The target was small ribosomal subunit protein bS16: MVRIRLRRVGAKKKPSYRIVVAPKEAPRDGRFIEILGYYNPRTEPETVEVKLDRAAYWLSVGAQPSEPVARMFRRLNLLDENGRPIPLSQDNAETQSNGDASAVSASAA

The starting binder was a nanobody, numbered sequentially rather than by an antibody scheme: DVQLVESGGGLVQPGGSLRLSCAASGFTVIDYAMGWFRQAPGKEREFIGAITGRERTLFYAVSEWGRFTISRDNSKNTLYLQMNSLRPEDTAVYYCAASERDPKINAEDWDYWGQGTLVTVSS

Predicted structure:
Amino acid sequence: MVRIRLRRVGAKKKPSYRIVVAPKEAPRDGRFIEILGYYNPRTEPETVEVKLDRAAYWLSVGAQPSEPVARMFRRLNLLDENGRPIPLSQDNAETQSNGDASAVSASAA
Amino acid sequence: DVQLVESGGGLVQPGGSLRLSCAASGFTVIDYAMGWFRQAPGKEREFIGAITGRERTLFYAVSEWGRFTISRDNSKNTLYLQMNSLRPEDTAVYYCAASERDPKINAEDWDYWGQGTLVTVSS
């Protein structure tokens, strides 16, 4: 099982966070499988960065987000209002026109 | 010749919604970081958020979360900003921007800019 959680980085008095996928058993200090993004509470305004397609993939395979990550993901439309993964391959609101993405790829060939 | 053209601004009541569009030409939006900024009277330009890359890396200023949604239609080479639950403090000129590099919160790091579209939220 894997989890998606915030991992603190940076100086002890200037925390910032990576959003990481890690094994359930992994200690907080170390091993992670993939970095999905970054949360910086020190910028004004605070900023968050998320690789949407990678986050959606891990959610689709059952990765369990921590509560702070789940809040972020609901606001980003990676989770629905009930906290369930949106069951799309790479489609969120912008890719409801799947044919356009395919057509662009085909026309480039 | 790179060009960004915003549209969709206007006068709206508090609690209302608007969708801004940014039509891009001279480049393909999927190859660039595409972002929205706004500038309220007497303030500096403020970063709202950006979208970039084929994997759609999304980068938001947290203060606008839940009300504003950035999306991109690659077939129309267009960036969107959906704004909901608008407040009088959202009154500003909204700018579309593009960058060849990763998105940054500082306006000076962006390469191309639209002319801006005025959004007024007033009763």

All structures and binding effects described here were computed rather than measured, and may be mistaken.

The Leu58Asn variant was predicted to bind more weakly than the starting design. Leu58, in the binder's CDR2 loop, had formed a backbone hydrogen bond with target Val50 and rested against target Leu52. With asparagine, no reliable binding geometry emerged. A polar amide was probably a poor substitute for hydrocarbon beside these nonpolar residues.

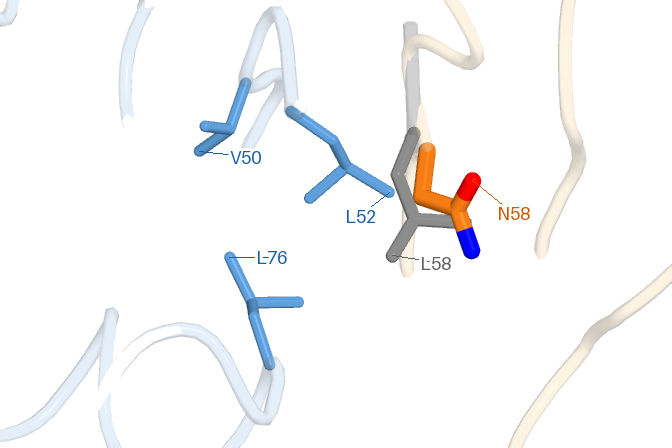
Leu58Asn is overlaid on the earlier pose near target Val50, Leu52 and Leu76, with the old side chain gray, the new one orange and target residues blue. Here and below, any dashes link polar atoms that lie close in one sampled model; the description keeps to bonds found in a majority of the models.

Glu55Trp, also in CDR2, weakened predicted binding. The glutamate had lain against target Arg54 while its backbone bonded to that of target Asp53. The variant could not be placed with confidence, perhaps because a bulky, neutral ring fitted badly where an acid had met a basic side chain.

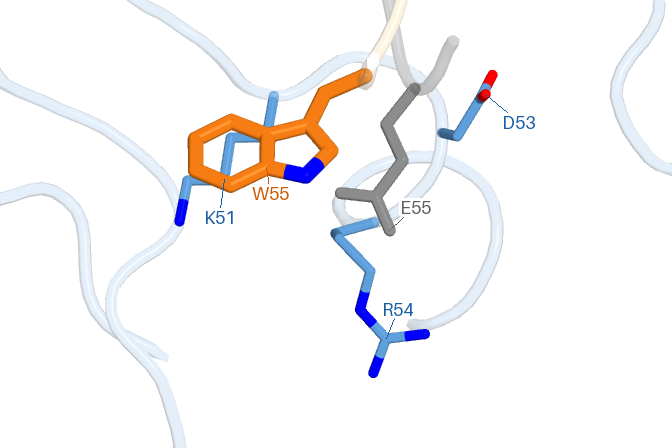
Glu55Trp is overlaid on the earlier pose beside target Lys51, Asp53 and Arg54.

With Leu58Glu + Phe59Tyr, the nanobody was expected to bind more weakly. Binder Leu58 had touched target Leu52, and binder Phe59 target Glu49, but the variant had no dependable pose. Placing a charge beside the target's leucine was a plausible cause, although the two mutations were not separated.

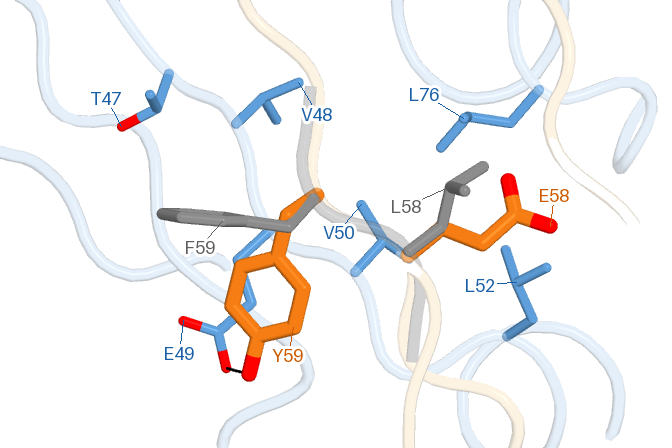
Leu58Glu + Phe59Tyr is shown with target Thr47, Glu49, Val50 and Leu52.

Arg56Ser lowered the predicted affinity. In the starting design, this CDR2 arginine formed a salt bridge with target Asp53, hydrogen-bonded to the backbones of target Leu52 and Gln90, and lay against all three. Serine had neither the charge nor the reach, which may explain why its complex was uncertain.

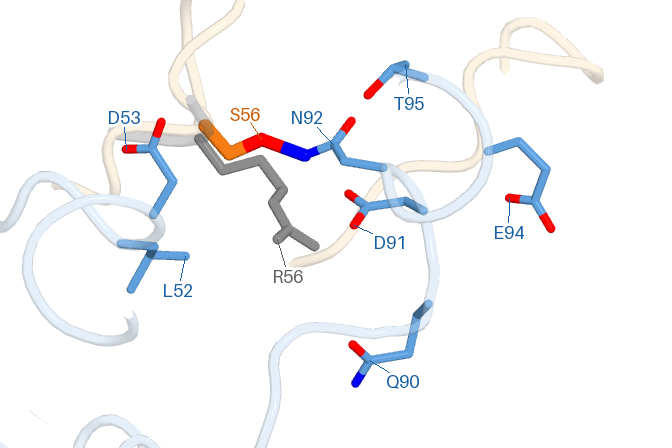
Arg56Ser is shown near target Leu52, Asp53, Gln90 and Asp91.

The Arg56Leu variant was also predicted to bind more weakly. Leucine offered more nonpolar surface than serine but could not pair with target Asp53, and again no convincing pose was found. Hydrocarbon alone apparently could not replace the arginine.

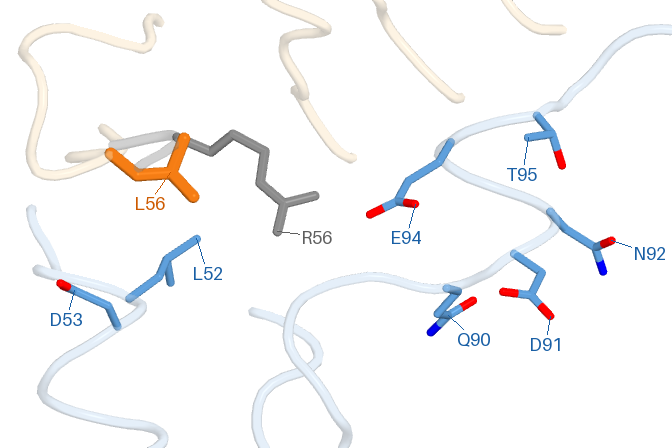
Arg56Leu is shown near target Leu52, Asp53, Gln90 and Asp91.

Phe59Arg was predicted to bind more tightly than the starting design and became the current lead. Where the CDR2 phenylalanine had simply leaned on target Glu49, arginine formed a salt bridge with it and also contacted target Thr47. These polar side chains on a target strand seemed to prefer a charged, hydrogen-bonding partner to an aromatic ring.

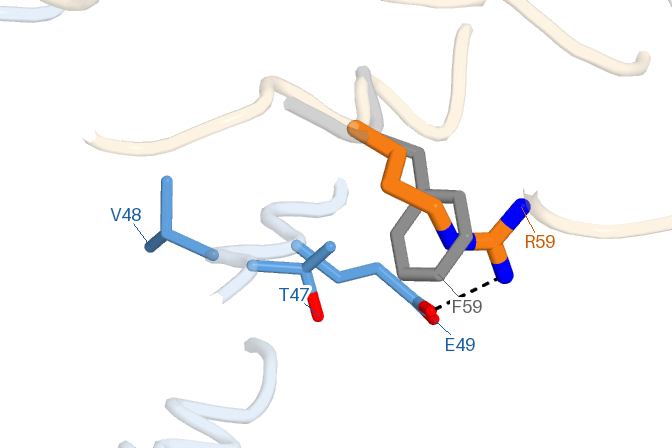
Phe59Arg appears alongside target Thr47, Val48 and Glu49.

Adding Ile105Tyr to the current lead weakened predicted binding. This CDR3 isoleucine had only grazed target Thr43, Glu44, Pro45 and Thr47. Tyrosine settled against Thr43 and Pro45, and the binder's framework Phe47 also reached that proline. The added contacts did not explain the loss.

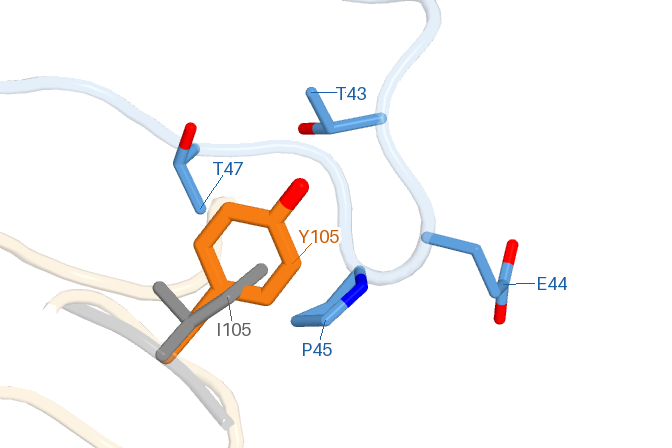
Ile105Tyr is shown by target Thr43, Glu44, Pro45 and Thr47, with the earlier binder overlaid on the new pose.

Arg59Phe + Ile105Tyr was predicted to bind far more weakly than the current lead. The restored phenylalanine touched target Thr47 and Glu49 without a salt bridge, the tyrosine met target Thr43 and Thr47, and the binder shifted position. Because Ile105Tyr alone had cost less, removing the arginine probably added to the damage.

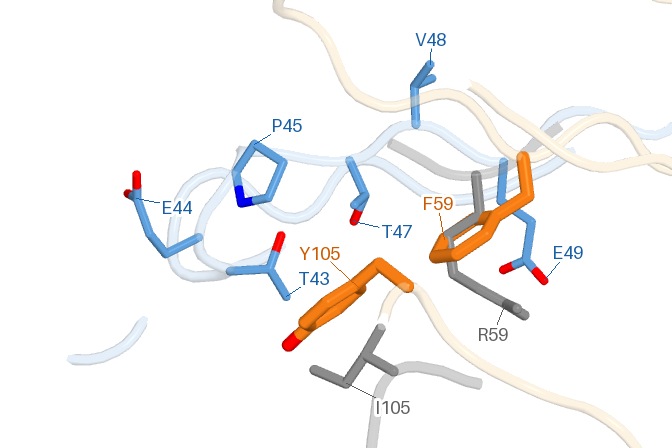
Arg59Phe + Ile105Tyr is shown with target Thr43, Pro45, Thr47 and Glu49.

Leu58Val + Ser99Leu tightened predicted binding, and both mutations joined Arg59 in the current lead. Valine kept the backbone bond to target Val50 and the contact with target Leu52, and now nestled against Val50 as well. Binder Arg56 gained contact with target Asp53, while CDR3 position 99 had no persistent target contact before or after. A β-branched valine may have suited the strand-like pairing, but neither mutation was tried alone.

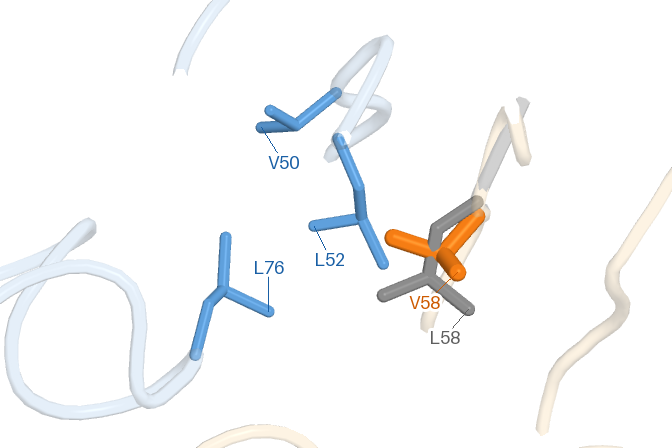
Leu58Val is shown by target Val50, Leu52 and Leu76, with the earlier binder overlaid on the new pose.

The Glu55Gly variant was expected to bind more weakly. Glycine merely brushed target Leu52, giving up the backbone bond to target Asp53 and the contact with target Arg54. Next door, binder Arg56 lost its Asp53 salt bridge and its packing against target Leu52 and Leu88, although binder Phe47 gained contact with target Pro45. Glycine's flexibility may have loosened this stretch of CDR2.

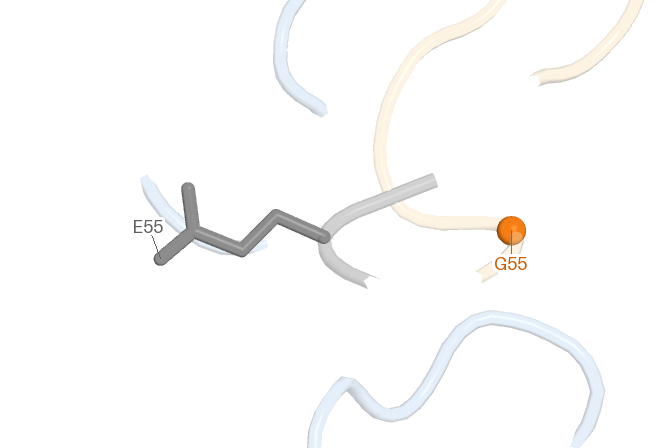
Glu55Gly is shown with the earlier binder overlaid on the new pose and no target residue close enough to draw.

For Arg54Tyr + Arg56Ser, the prediction was weaker binding. Binder position 54 scarcely reached target Asp53 with either side chain. Ser56 retained the backbone bond and packing with target Leu52, but lost the arginine's salt bridges to target Asp53 and Asp91 and its contact with target Leu88. That loss was the likelier cause, given the earlier result for Arg56Ser alone.

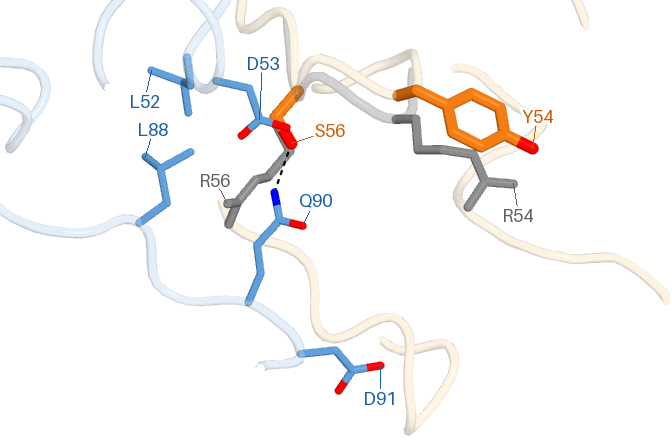
Arg54Tyr + Arg56Ser appears with target Leu52, Asp53, Leu88 and Asp91.

Asp102Asn left predicted binding essentially unchanged and was not kept. Neither residue at this CDR3 position engaged the target steadily, so the charge probably mattered little. Elsewhere, binder Arg59 gained a hydrogen bond to target Thr47, and binder Arg56 lost its packing against target Asp53.

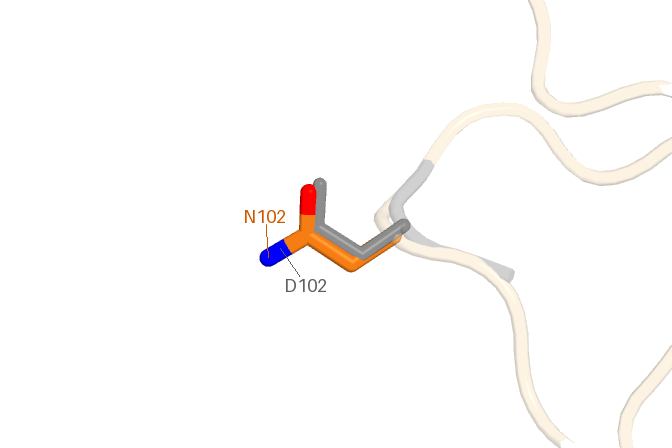
Asp102Asn is shown with no target residue near enough to draw.

With Ile30Arg + Thr52Arg, the nanobody was predicted to bind more tightly, and this variant became the current lead. In CDR1, Ile30 had made no lasting contact, whereas Arg30 reached target Ala93 and hydrogen-bonded to its backbone. Binder position 52 had no steady partner in either form, and binder Glu55 gained a backbone bond to target Leu52. The longer reach of CDR1 or a better-seated CDR2 could have helped, so the gain belonged to the pair.

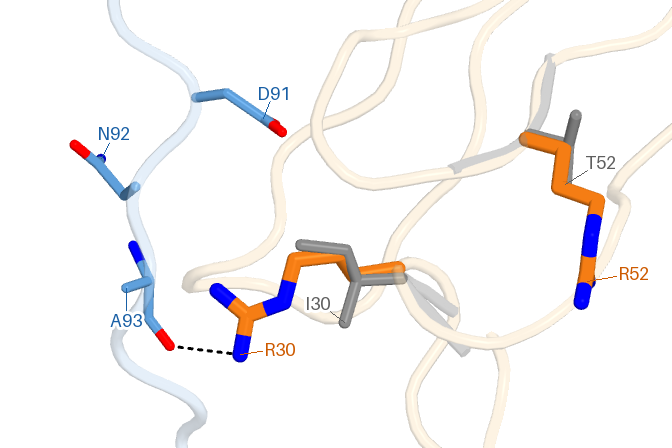
Ile30Arg + Thr52Arg is shown with target Asp91, Asn92 and Ala93, the earlier binder overlaid on the new pose.

Arg30Met + Val58Phe caused a large drop in predicted affinity. Methionine could not donate the arginine's hydrogen bond to target Ala93, and phenylalanine may have crowded the place where valine met target Val50 and Leu52. No trustworthy pose emerged to support either explanation.

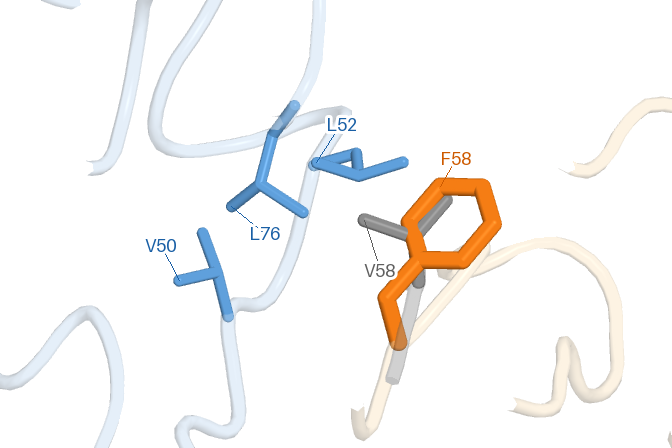
Val58Phe is shown beside target Val50, Leu52 and Leu76.

Asp31Met + Tyr32Ile was predicted to bind much more weakly. Neither CDR1 position held a steady target contact before or after. Yet target Asp91 lost its packing with binder Arg56, its salt bridge with framework Arg72 and its hydrogen bond with framework Asn74. The effect seemed indirect, perhaps arising from a change in the shape of CDR1.

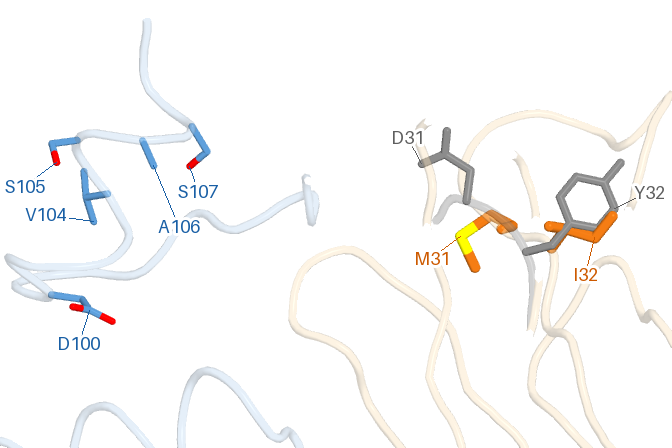
Asp31Met + Tyr32Ile appears with target Asp100, Val104, Ser105, Ala106 and Ser107.

Glu55Asp + Val58Thr gave weaker predicted binding. Both positions kept their backbone hydrogen bonds. However, the shorter aspartate lost contact with target Arg54 while retaining Lys51, and threonine stopped packing against target Val50 while retaining Leu52. Reduced reach, added polarity or both may have been responsible.

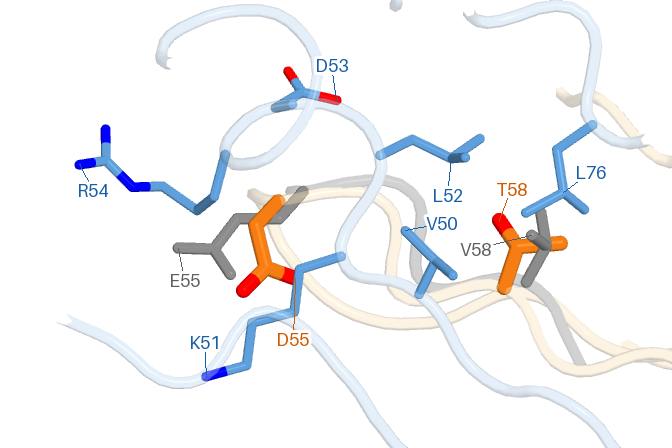
Glu55Asp + Val58Thr is shown with target Val50, Lys51, Leu52, Asp53 and Arg54.

Arg59Phe + Ile105Tyr, now made in the lead carrying Arg30 and Val58, was again predicted to bind far more weakly. Here binder Arg59 had hydrogen-bonded to target Thr47 and lain against both it and Glu49, whereas phenylalanine kept only the Glu49 contact. Binder position 105 exchanged target Thr43 and Glu44 for Thr47. New interactions of binder Arg56 and Arg72 with target Asp91 did not compensate. Since Arg59 had no salt bridge in this lead, its value may have lain in polar bonding more generally.

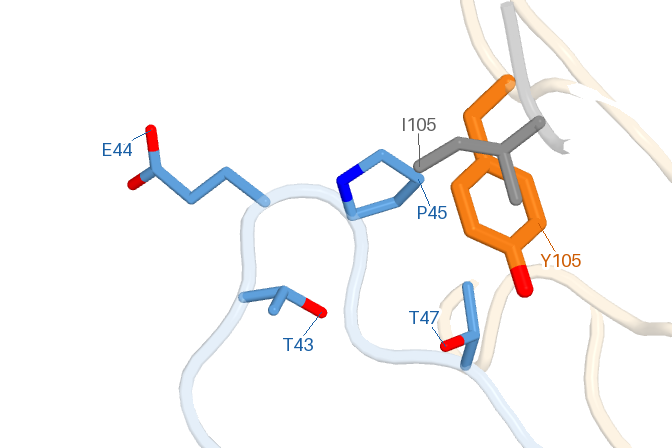
Ile105Tyr is shown near target Thr43, Glu44, Pro45 and Thr47.

The best design carried Ile30Arg + Thr52Arg + Leu58Val + Phe59Arg + Ser99Leu and was predicted to bind far more tightly than the starting nanobody.

Its sequence was: DVQLVESGGGLVQPGGSLRLSCAASGFTVRDYAMGWFRQAPGKEREFIGAIRGRERTVRYAVSEWGRFTISRDNSKNTLYLQMNSLRPEDTAVYYCAALERDPKINAEDWDYWGQGTLVTVSS

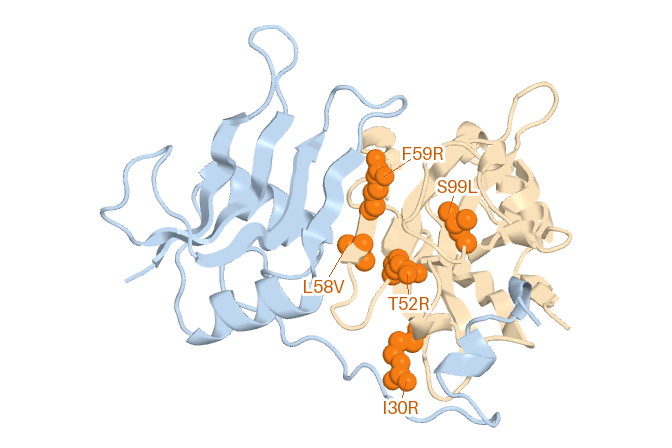
The final complex shows the target in pale blue and the binder in pale orange, with side chains that differ from the start as orange spheres.

The predictions favored a binder whose CDR2 and adjoining framework ran along the target's backbone. Binder Glu55, Arg56, Val58, Tyr60 and Val62 made main-chain hydrogen bonds along the target stretch from Glu46 to Asp53. Binder Tyr60 also rested on target Leu76, and binder Trp65 on target Val48, Met72 and Arg75, although neither was varied.

The preferred binder side chains were glutamate at 55 beside the target's basic residues, arginine at 56 near target Asp53 and Asp91, a compact nonpolar residue at 58, and arginine at 59 facing target Thr47 and Glu49. Binder Arg30, Arg72 and Asn74 extended the interface to the target loop holding Asp91 and Ala93. Arg30 was favored only together with Arg52, and Val58 together with Leu99.

The predictions argued against removing the binder's arginines at 56 or 59, placing glycine or tryptophan at 55, or using tyrosine at 105. Variants with polar or aromatic residues at 58 also fared poorly, mostly in paired mutations. So did the joint replacement of binder Asp31 and Tyr32, which suggested that residues with no steady target contact could still support the interface.